# Designing a minibinder against a bacterial nucleotidyltransferase

The target is a bacterial protein of the nucleotidyltransferase family, or possibly one domain of it. Its binding site spans a largely hydrophobic group of helices, several strands bearing both nonpolar and acidic side chains, and the adjoining loops.

Target sequence: MNFELVLRSLIAEFDRLQIRCAAIGGFALGVLGAPRQTMDLDFLVHRDDLTKLDGALTGLGYRRIVRTENVSQYRHDNEVWGSVDFIHAFRKISLAMLQRAKSYPAFGGAQSVKAVEPEDVIGLKVQAMSNDPARKSQELSDIERLAARYGAKLDWDRVQEFYDLFGLGEEAKKLKDRFGHAQ

The binder is a 65-residue miniprotein with three helices.

Starting sequence: EEKLSPRELRKLLRDLQLAMKVKKALRRSGPAQRKRIDRAFDRVVDSDDDDEDEFDEFMDFLDEA

Backbone model:
């Protein structure tokens, strides 16, 4: 996949059609400046925009191979265009994440990409590691990279709230002590 | 704008994380398997319960799928 070509084309369509959409998951980590290797584009998309989304993606040559209540998946026959996946936002927390989403520079500033906020990415990772101990090391590494990158710019009260939800409040305090004053 | 309880917040975060994991399973599945995954996911999400046993059972199902 040529990520820059695909993102430029998708963002142009999302802007033209006013599709409410933001990077999520491992793709959001890359947009937020804490990359690890990913093979797919993952977006959170407003459920009410799915008809417009389908028109935009098929207009770029994608085929829709999955549509459930919660997920849409698109594939392109040309490997340059690859695959694009969408999680449908229609519940309060995902709608709030989408509303808070901000634009971040990508590709040396050539493109702006909307992504869920670092605090929301951290919240999802806290949920994941509390639920699955086998994933704890990877989730902590991702959280620490975000904390190091954003430092005092993070909303540490929101980070604390996520950790408290899962009984990990002392870990949030330790994280803030290590990174909360960094630039 | 309605404020959510801690229990409701935990459930919504779990459901969103689960949607991201289900996405991976759907990608590698054929049409019949996708329908099975979709129905199982809907049951977990439609539960008004943050019971970890239901979540763990669904994750075991995905490993079999």
């Amino acid at each position: 996949m040529n990520f820059e070509l695909v993102l430029r084309s998708l963002i142009a369509e999302f802007d033209r059609l006013q599709i409410r959409c933001a990077a999520i998951g491992g793709f959001a980590l890359g947009v937020l400046g804490a990359p690890r290797q990913t093979m797919d584009l993952d977006f959170l998309v407003h459920r009410d925009d799915l008809t417009k989304l389908d028109g935009a993606l098929t207009g770029l040559g994608y085929r829709r191979i999955v549509r459930t209540e919660n997920v849409s998946q698109y594939r392109h026959d040309n490997e340059v265009w690859g695959s694009v996946d969408f999680i449908h936002a229609f519940r309060k927390i995902s709608l709030a994440m989408l509303q808070r989403a901000k634009s971040y520079p990508a590709f040396g500033g050539a493109q702006s990409v909307k992504a869920v906020e670092p605090e929301d990415v951290i919240g999802l990772k806290v949920q994941a590691m509390s639920n699955d101990p086998a994933r704890k090391s990877q989730e902590l590494s991702d959280i620490e990279r975000l904390a190091a990158r954003y430092g005092a710019k993070l909303d540490w009260d929101r980070v604390q709230e996520f950790y408290d939800l899962f009984g990990l409040g002392e870990e949030a305090k330790k994280l803030k002590d290590r990174f909360g004053h960094a630039q | 704008e309605e404020k959510l309880s801690p229990r409701e917040l935990r459930k919504l975060l779990r459901d969103l994380q689960l949607a991201m994991k289900v996405k991976k399973a759907l990608r590698r599945s054929g049409p019949a398997q996708r329908k099975r995954i979709d129905r199982a996911f809907d049951r977990v999400v439609d539960s008004d319960d943050d019971d970890e046993d239901e979540f763990d059972e669904f994750m075991d199902f995905l490993d079999e799928a």

All structures and binding effects here are computed rather than measured, so they may be mistaken. Each variant is made from the parent sequence, the best binder so far, and compared with it.

## The strands and their neighboring loop

With R34N+D38G, computed binding goes down. In the binder's second helix, R34 hydrogen-bonds to the backbone of target I65 and lies against V66, while binder D38 rests on target T68. The shorter replacements only graze V66 and T68, and glycine may also destabilize the helix. The parent sequence stays.

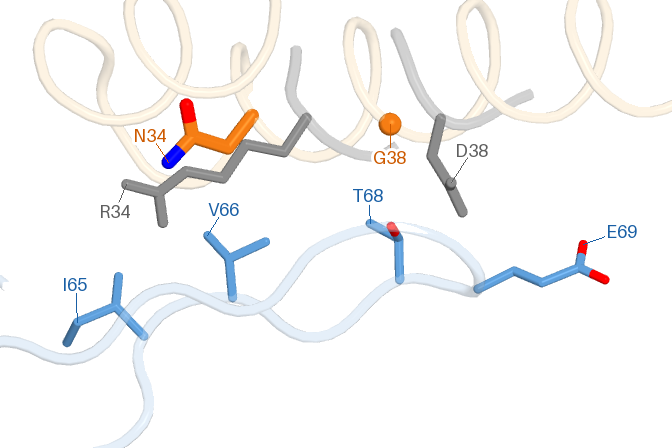
R34N+D38G beside target I65, V66, T68 and E69, with old side chains in gray, new ones in orange and target residues in blue. Only one of the repeated predictions is pictured each time, with dashes for its possible hydrogen bonds; the discussion ignores those that don't recur across predictions.

M20R+R27K+F41W+D56E is inferior by the score and is dropped. Binder M20 sits among target I24, I87 and L124, whereas R20 pairs with target D132, close to the positive R135, and the binder shifts position. Binder K27 keeps a salt bridge to target D40 but not D85, and W41 reaches target I65, V66 and T68. Losing the methionine's hydrophobic contacts is one plausible cost.

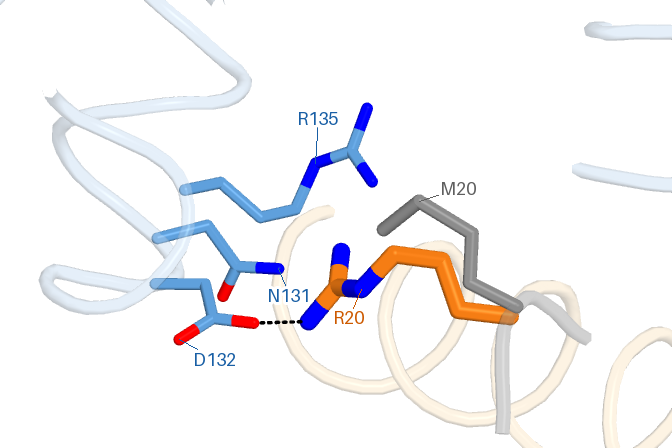
M20R near target N131, D132 and R135, with the old binder laid onto the new pose.

## Helix 1 and the rim at target R91 to I93

E2F+L12K sends computed binding sharply down. Binder E2 gives up its salt bridge to target K92, and the phenylalanine lies on target F162 instead. Binder K12 touches target R91 and I93 as leucine does, but brings a positive charge next to the arginine. Both mutations probably suit this basic rim poorly, and neither is kept.

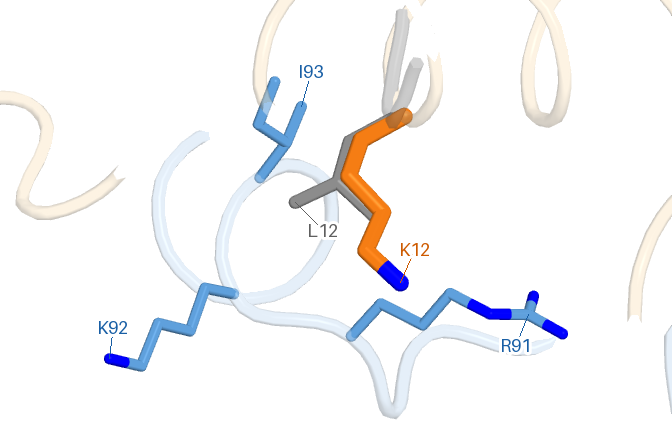
L12K beside target R91, K92 and I93.

P6I+L12F+K23L+L26Y is far inferior by the score and is discarded. The variant cannot be placed reliably on the target, so its contacts are unknown. Leucine cannot replace the salt bridges from binder K23 to target D42 and D85, but any of the four mutations could contribute.

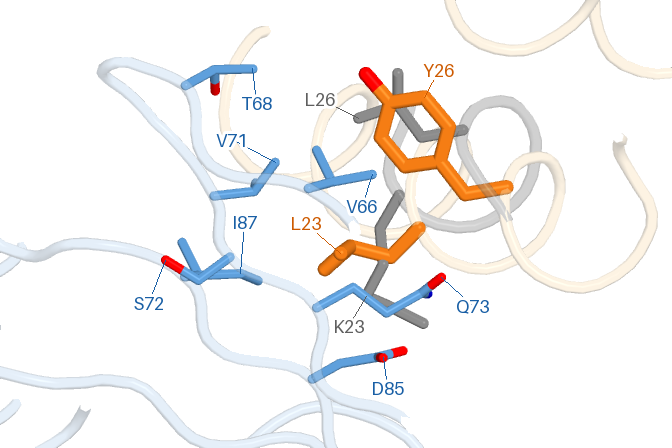
K23L+L26Y with target V66, T68, V71, Q73, D85 and I87.

For L12W+L16F+K23H+R34K, computed binding goes down steeply, leaving the parent sequence in place. Again no dependable binding arrangement emerges. In the parent, binder L16 fits among target I24, M97 and L124, and binder L12 lies one turn away. Larger rings might crowd these sites, though this is conjecture.

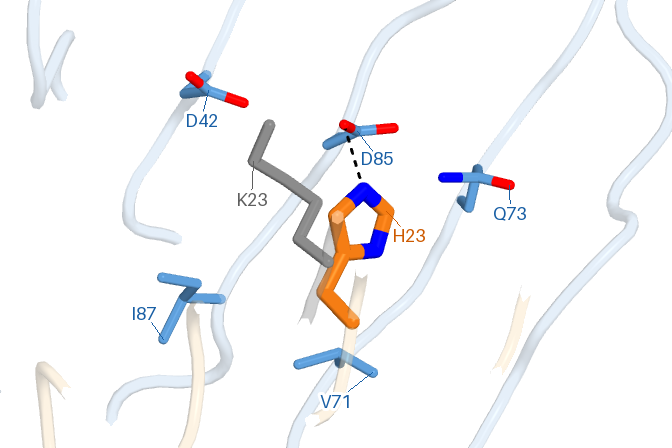
K23H with target D42, V71, Q73, D85 and I87.

L12E+Q17Y is superior by the score and becomes the parent sequence. Where leucine offers only packing, binder E12 hydrogen-bonds to the backbone of target K92 and I93. These residues begin a helix, where free backbone NH groups typically welcome a carboxylate. Binder Y17 loses glutamine's hydrogen bond to the target L124 backbone, but stays against Q127 and A128 and reaches N131. Either mutation, or both, may supply the gain.

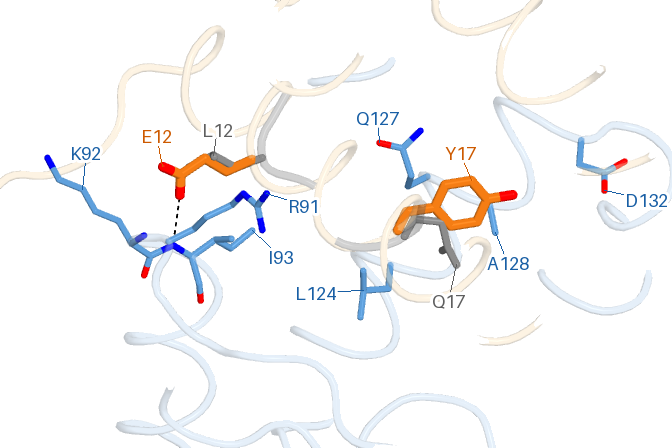
L12E+Q17Y with target R91, K92, I93, L124, Q127, A128 and D132.

E12V+R34F takes computed binding far down and is not retained. Binder V12 still touches target I93, but its side chain cannot form hydrogen bonds. Binder F34 contacts target V66 just as the arginine does. The lost backbone bonds are therefore the likelier cause, despite new hydrogen bonds from the second helix to target T68 and N70.

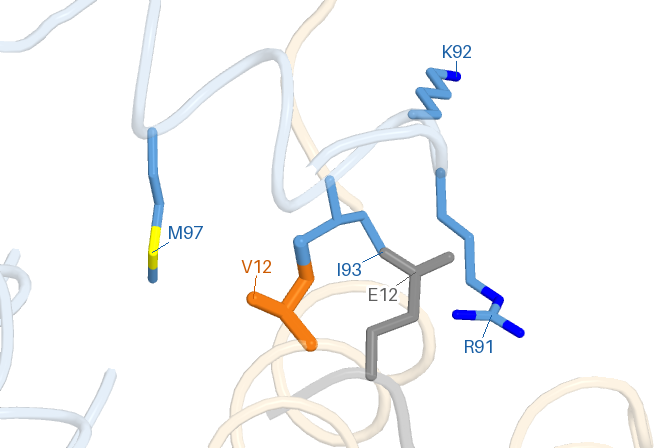
E12V beside target R91, K92, I93 and M97.

By the score, L9D+E12K+L16I+F41H is greatly inferior, and the parent sequence stands. Binder K12 also loses the backbone hydrogen bonds. Binder D9 keeps only target L165 from a patch that includes I93 and E161, while binder I16 shifts from target I24 toward I93 and S94. Binder H41 still meets target N70. The result fits a preference for a hydrogen-bond acceptor at position 12, without isolating it.

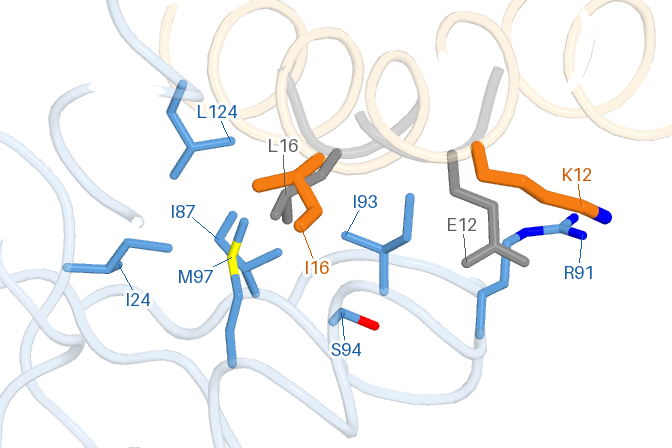
E12K+L16I with target I24, I87, R91, I93, S94, M97 and L124.

## The hydrophobic face and the acidic patch

Computed binding goes up with L4M+A19I+L26F+F41L, and all four mutations enter the parent sequence. Binder I19 keeps alanine's contact with target I87 and adds N70. Binder F26 covers target V66, T68 and V71, where the parent's leucine reaches only V71. Binder M4 stays on target K92, while L41 merely brushes target N70. Fuller nonpolar coverage of the strands is a reasonable explanation.

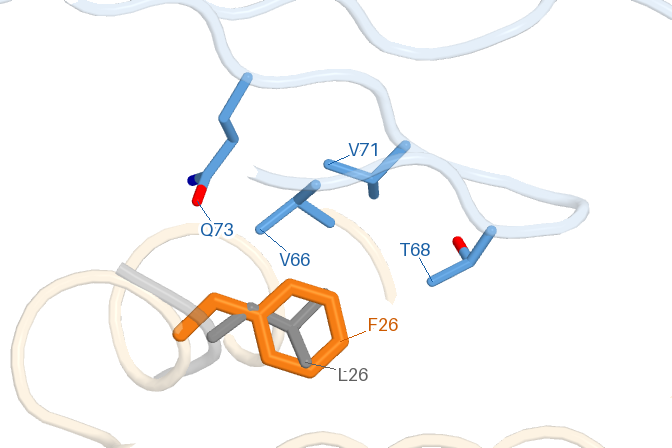
L26F with target V66, T68, V71 and Q73.

L13Y+M20R+F55I+M59K leaves computed binding essentially unchanged and is not adopted. Binder Y13 occupies leucine's pocket, lined by target I93, L124, Q127, F162 and F166, and adds L165. Binder R20 touches target I87, by now methionine's only partner, which may explain why arginine is tolerated here. Binder position 55 lets go of target N131 as K59 forms hydrogen bonds to it.

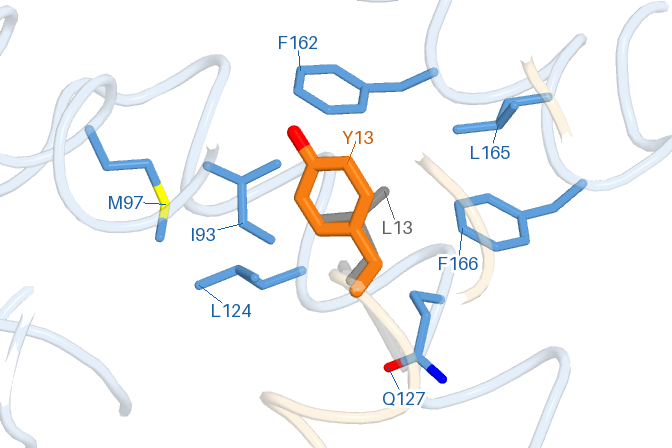
L13Y among target I93, M97, L124, Q127, F162, L165 and F166.

M4F+E12Q+K23A+V44L scores about level with the parent sequence, which is kept. Binder Q12 preserves the bonds to the target K92 and I93 backbone, suggesting that hydrogen bonding matters more there than charge. Binder A23 loses the salt bridges to target D42 and D85. Either they contribute little, or gains such as binder F4 on target I93 offset them.

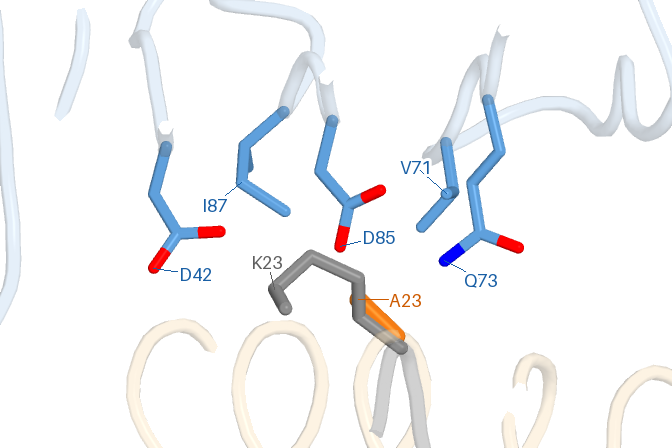
K23A with target D42, V71, Q73, D85 and I87.

With Y17Q+K23A+R27Y+E52D, computed binding holds steady and the parent sequence remains. Binder Q17 regains its bond to the target L124 backbone. Positions 23 and 27 lose their salt bridges, but binder Y27 hydrogen-bonds to target D85, and binder K24 now pairs with target D40, D42 and D85. A neighboring lysine can apparently take over at the acidic patch.

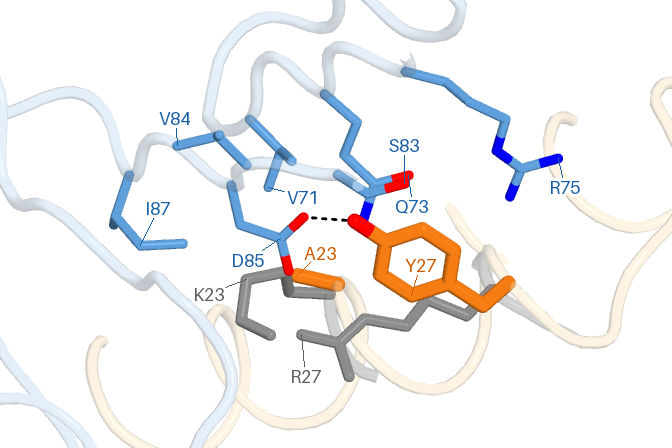
K23A+R27Y with target V71, Q73, R75, S83, D85 and I87.

R27K+D42N makes no clear difference to the score and is set aside. Binder K27 retains arginine's salt bridges to target D40 and D85. Binder N42 removes a negative charge near target E69 and hydrogen-bonds to N70, favorable chemistry that brings no net benefit in this pair.

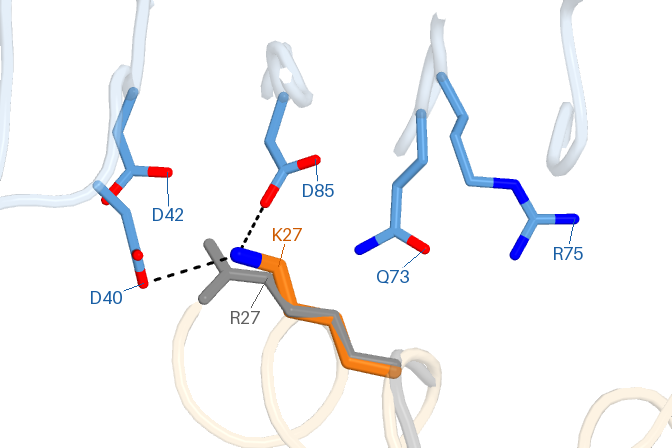
R27K with target D40, D42, Q73, R75 and D85.

## The edges of the interface

E2F+E12D+K21G+F26Y is inferior by the score and is not carried forward. Binder D12 keeps the backbone hydrogen bonds, and Y26 keeps phenylalanine's contacts while adding target Q73. The cost may lie elsewhere. Binder F2 trades the salt bridge with target K92 for contacts with I93, E161 and F162. Binder G21 removes a like charge near target R135 but probably weakens helix 1.

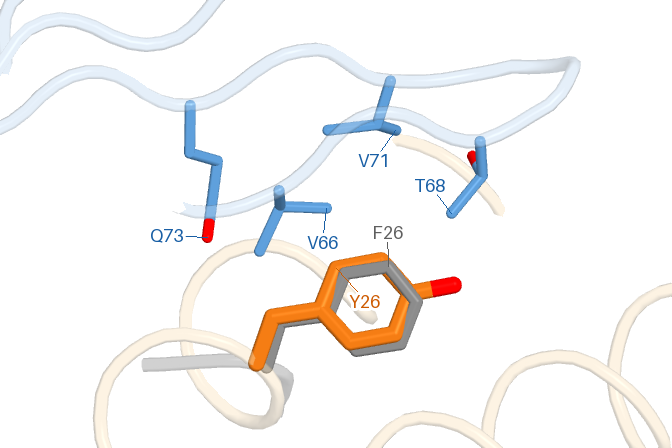
F26Y with target V66, T68, V71 and Q73.

With R14F+D42N+E54A+D56Q, computed binding goes up, giving a new parent sequence. Binder R14 rests on target Q127, whereas F14 only skims Q127 and N131. Binder N42 removes a like charge near target E69, and positions 54 and 56 have no lasting target contact before or after. These local changes explain little. Binder E52 and F55 do gain contacts with target N131 and D132 respectively, so the third helix may be better seated.

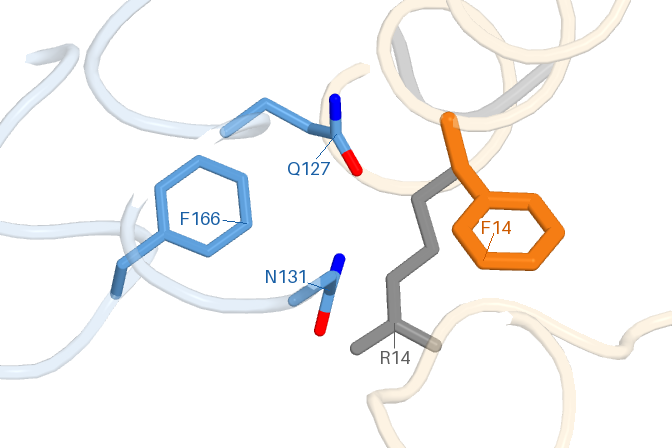
R14F near target Q127, N131 and F166.

## The interface as a whole

This last variant is the best overall and is far superior to the start by the score, with a confidently predicted interface. It carries L4M+L12E+R14F+Q17Y+A19I+L26F+F41L+D42N+E54A+D56Q.

Final sequence: EEKMSPRELRKELFDLYLIMKVKKAFRRSGPAQRKRIDRALNRVVDSDDDDEDAFQEFMDFLDEA

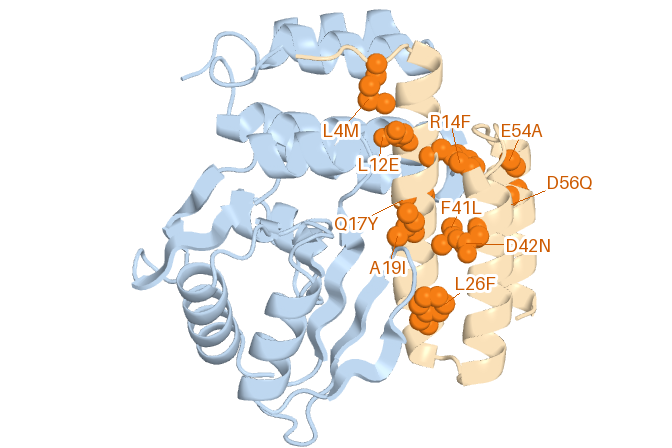
The final complex, with the target in pale blue, the binder in pale orange and side chains that differ from the start as orange spheres.

The predictions favor a long helix with a hydrophobic face. Binder L9, L13 and L16 cover the target's helical patch of I93, M97, L124, F162, L165 and F166, with binder Y17 alongside on target Q127 and A128. Binder I19, M20 and an aromatic ring at 26 cover the strands around target I87, V66 and V71. The other helices support the flanks, through binder R34 and D38 on target V66 and T68, and binder E52 and F55 around target N131.

Polar contacts frame this face. Position 12 favors a hydrogen-bond acceptor such as glutamate or glutamine for the target K92 and I93 backbone. Basic side chains at 23, 24 or 27 complement target D40, D42 and D85, although none appears individually essential.

Because the mutations come in groups, the cautions are inferences. The predictions disfavor a positive or nonpolar residue at 12, phenylalanine in place of E2, a charge at 9, and glycine within the contacting helices.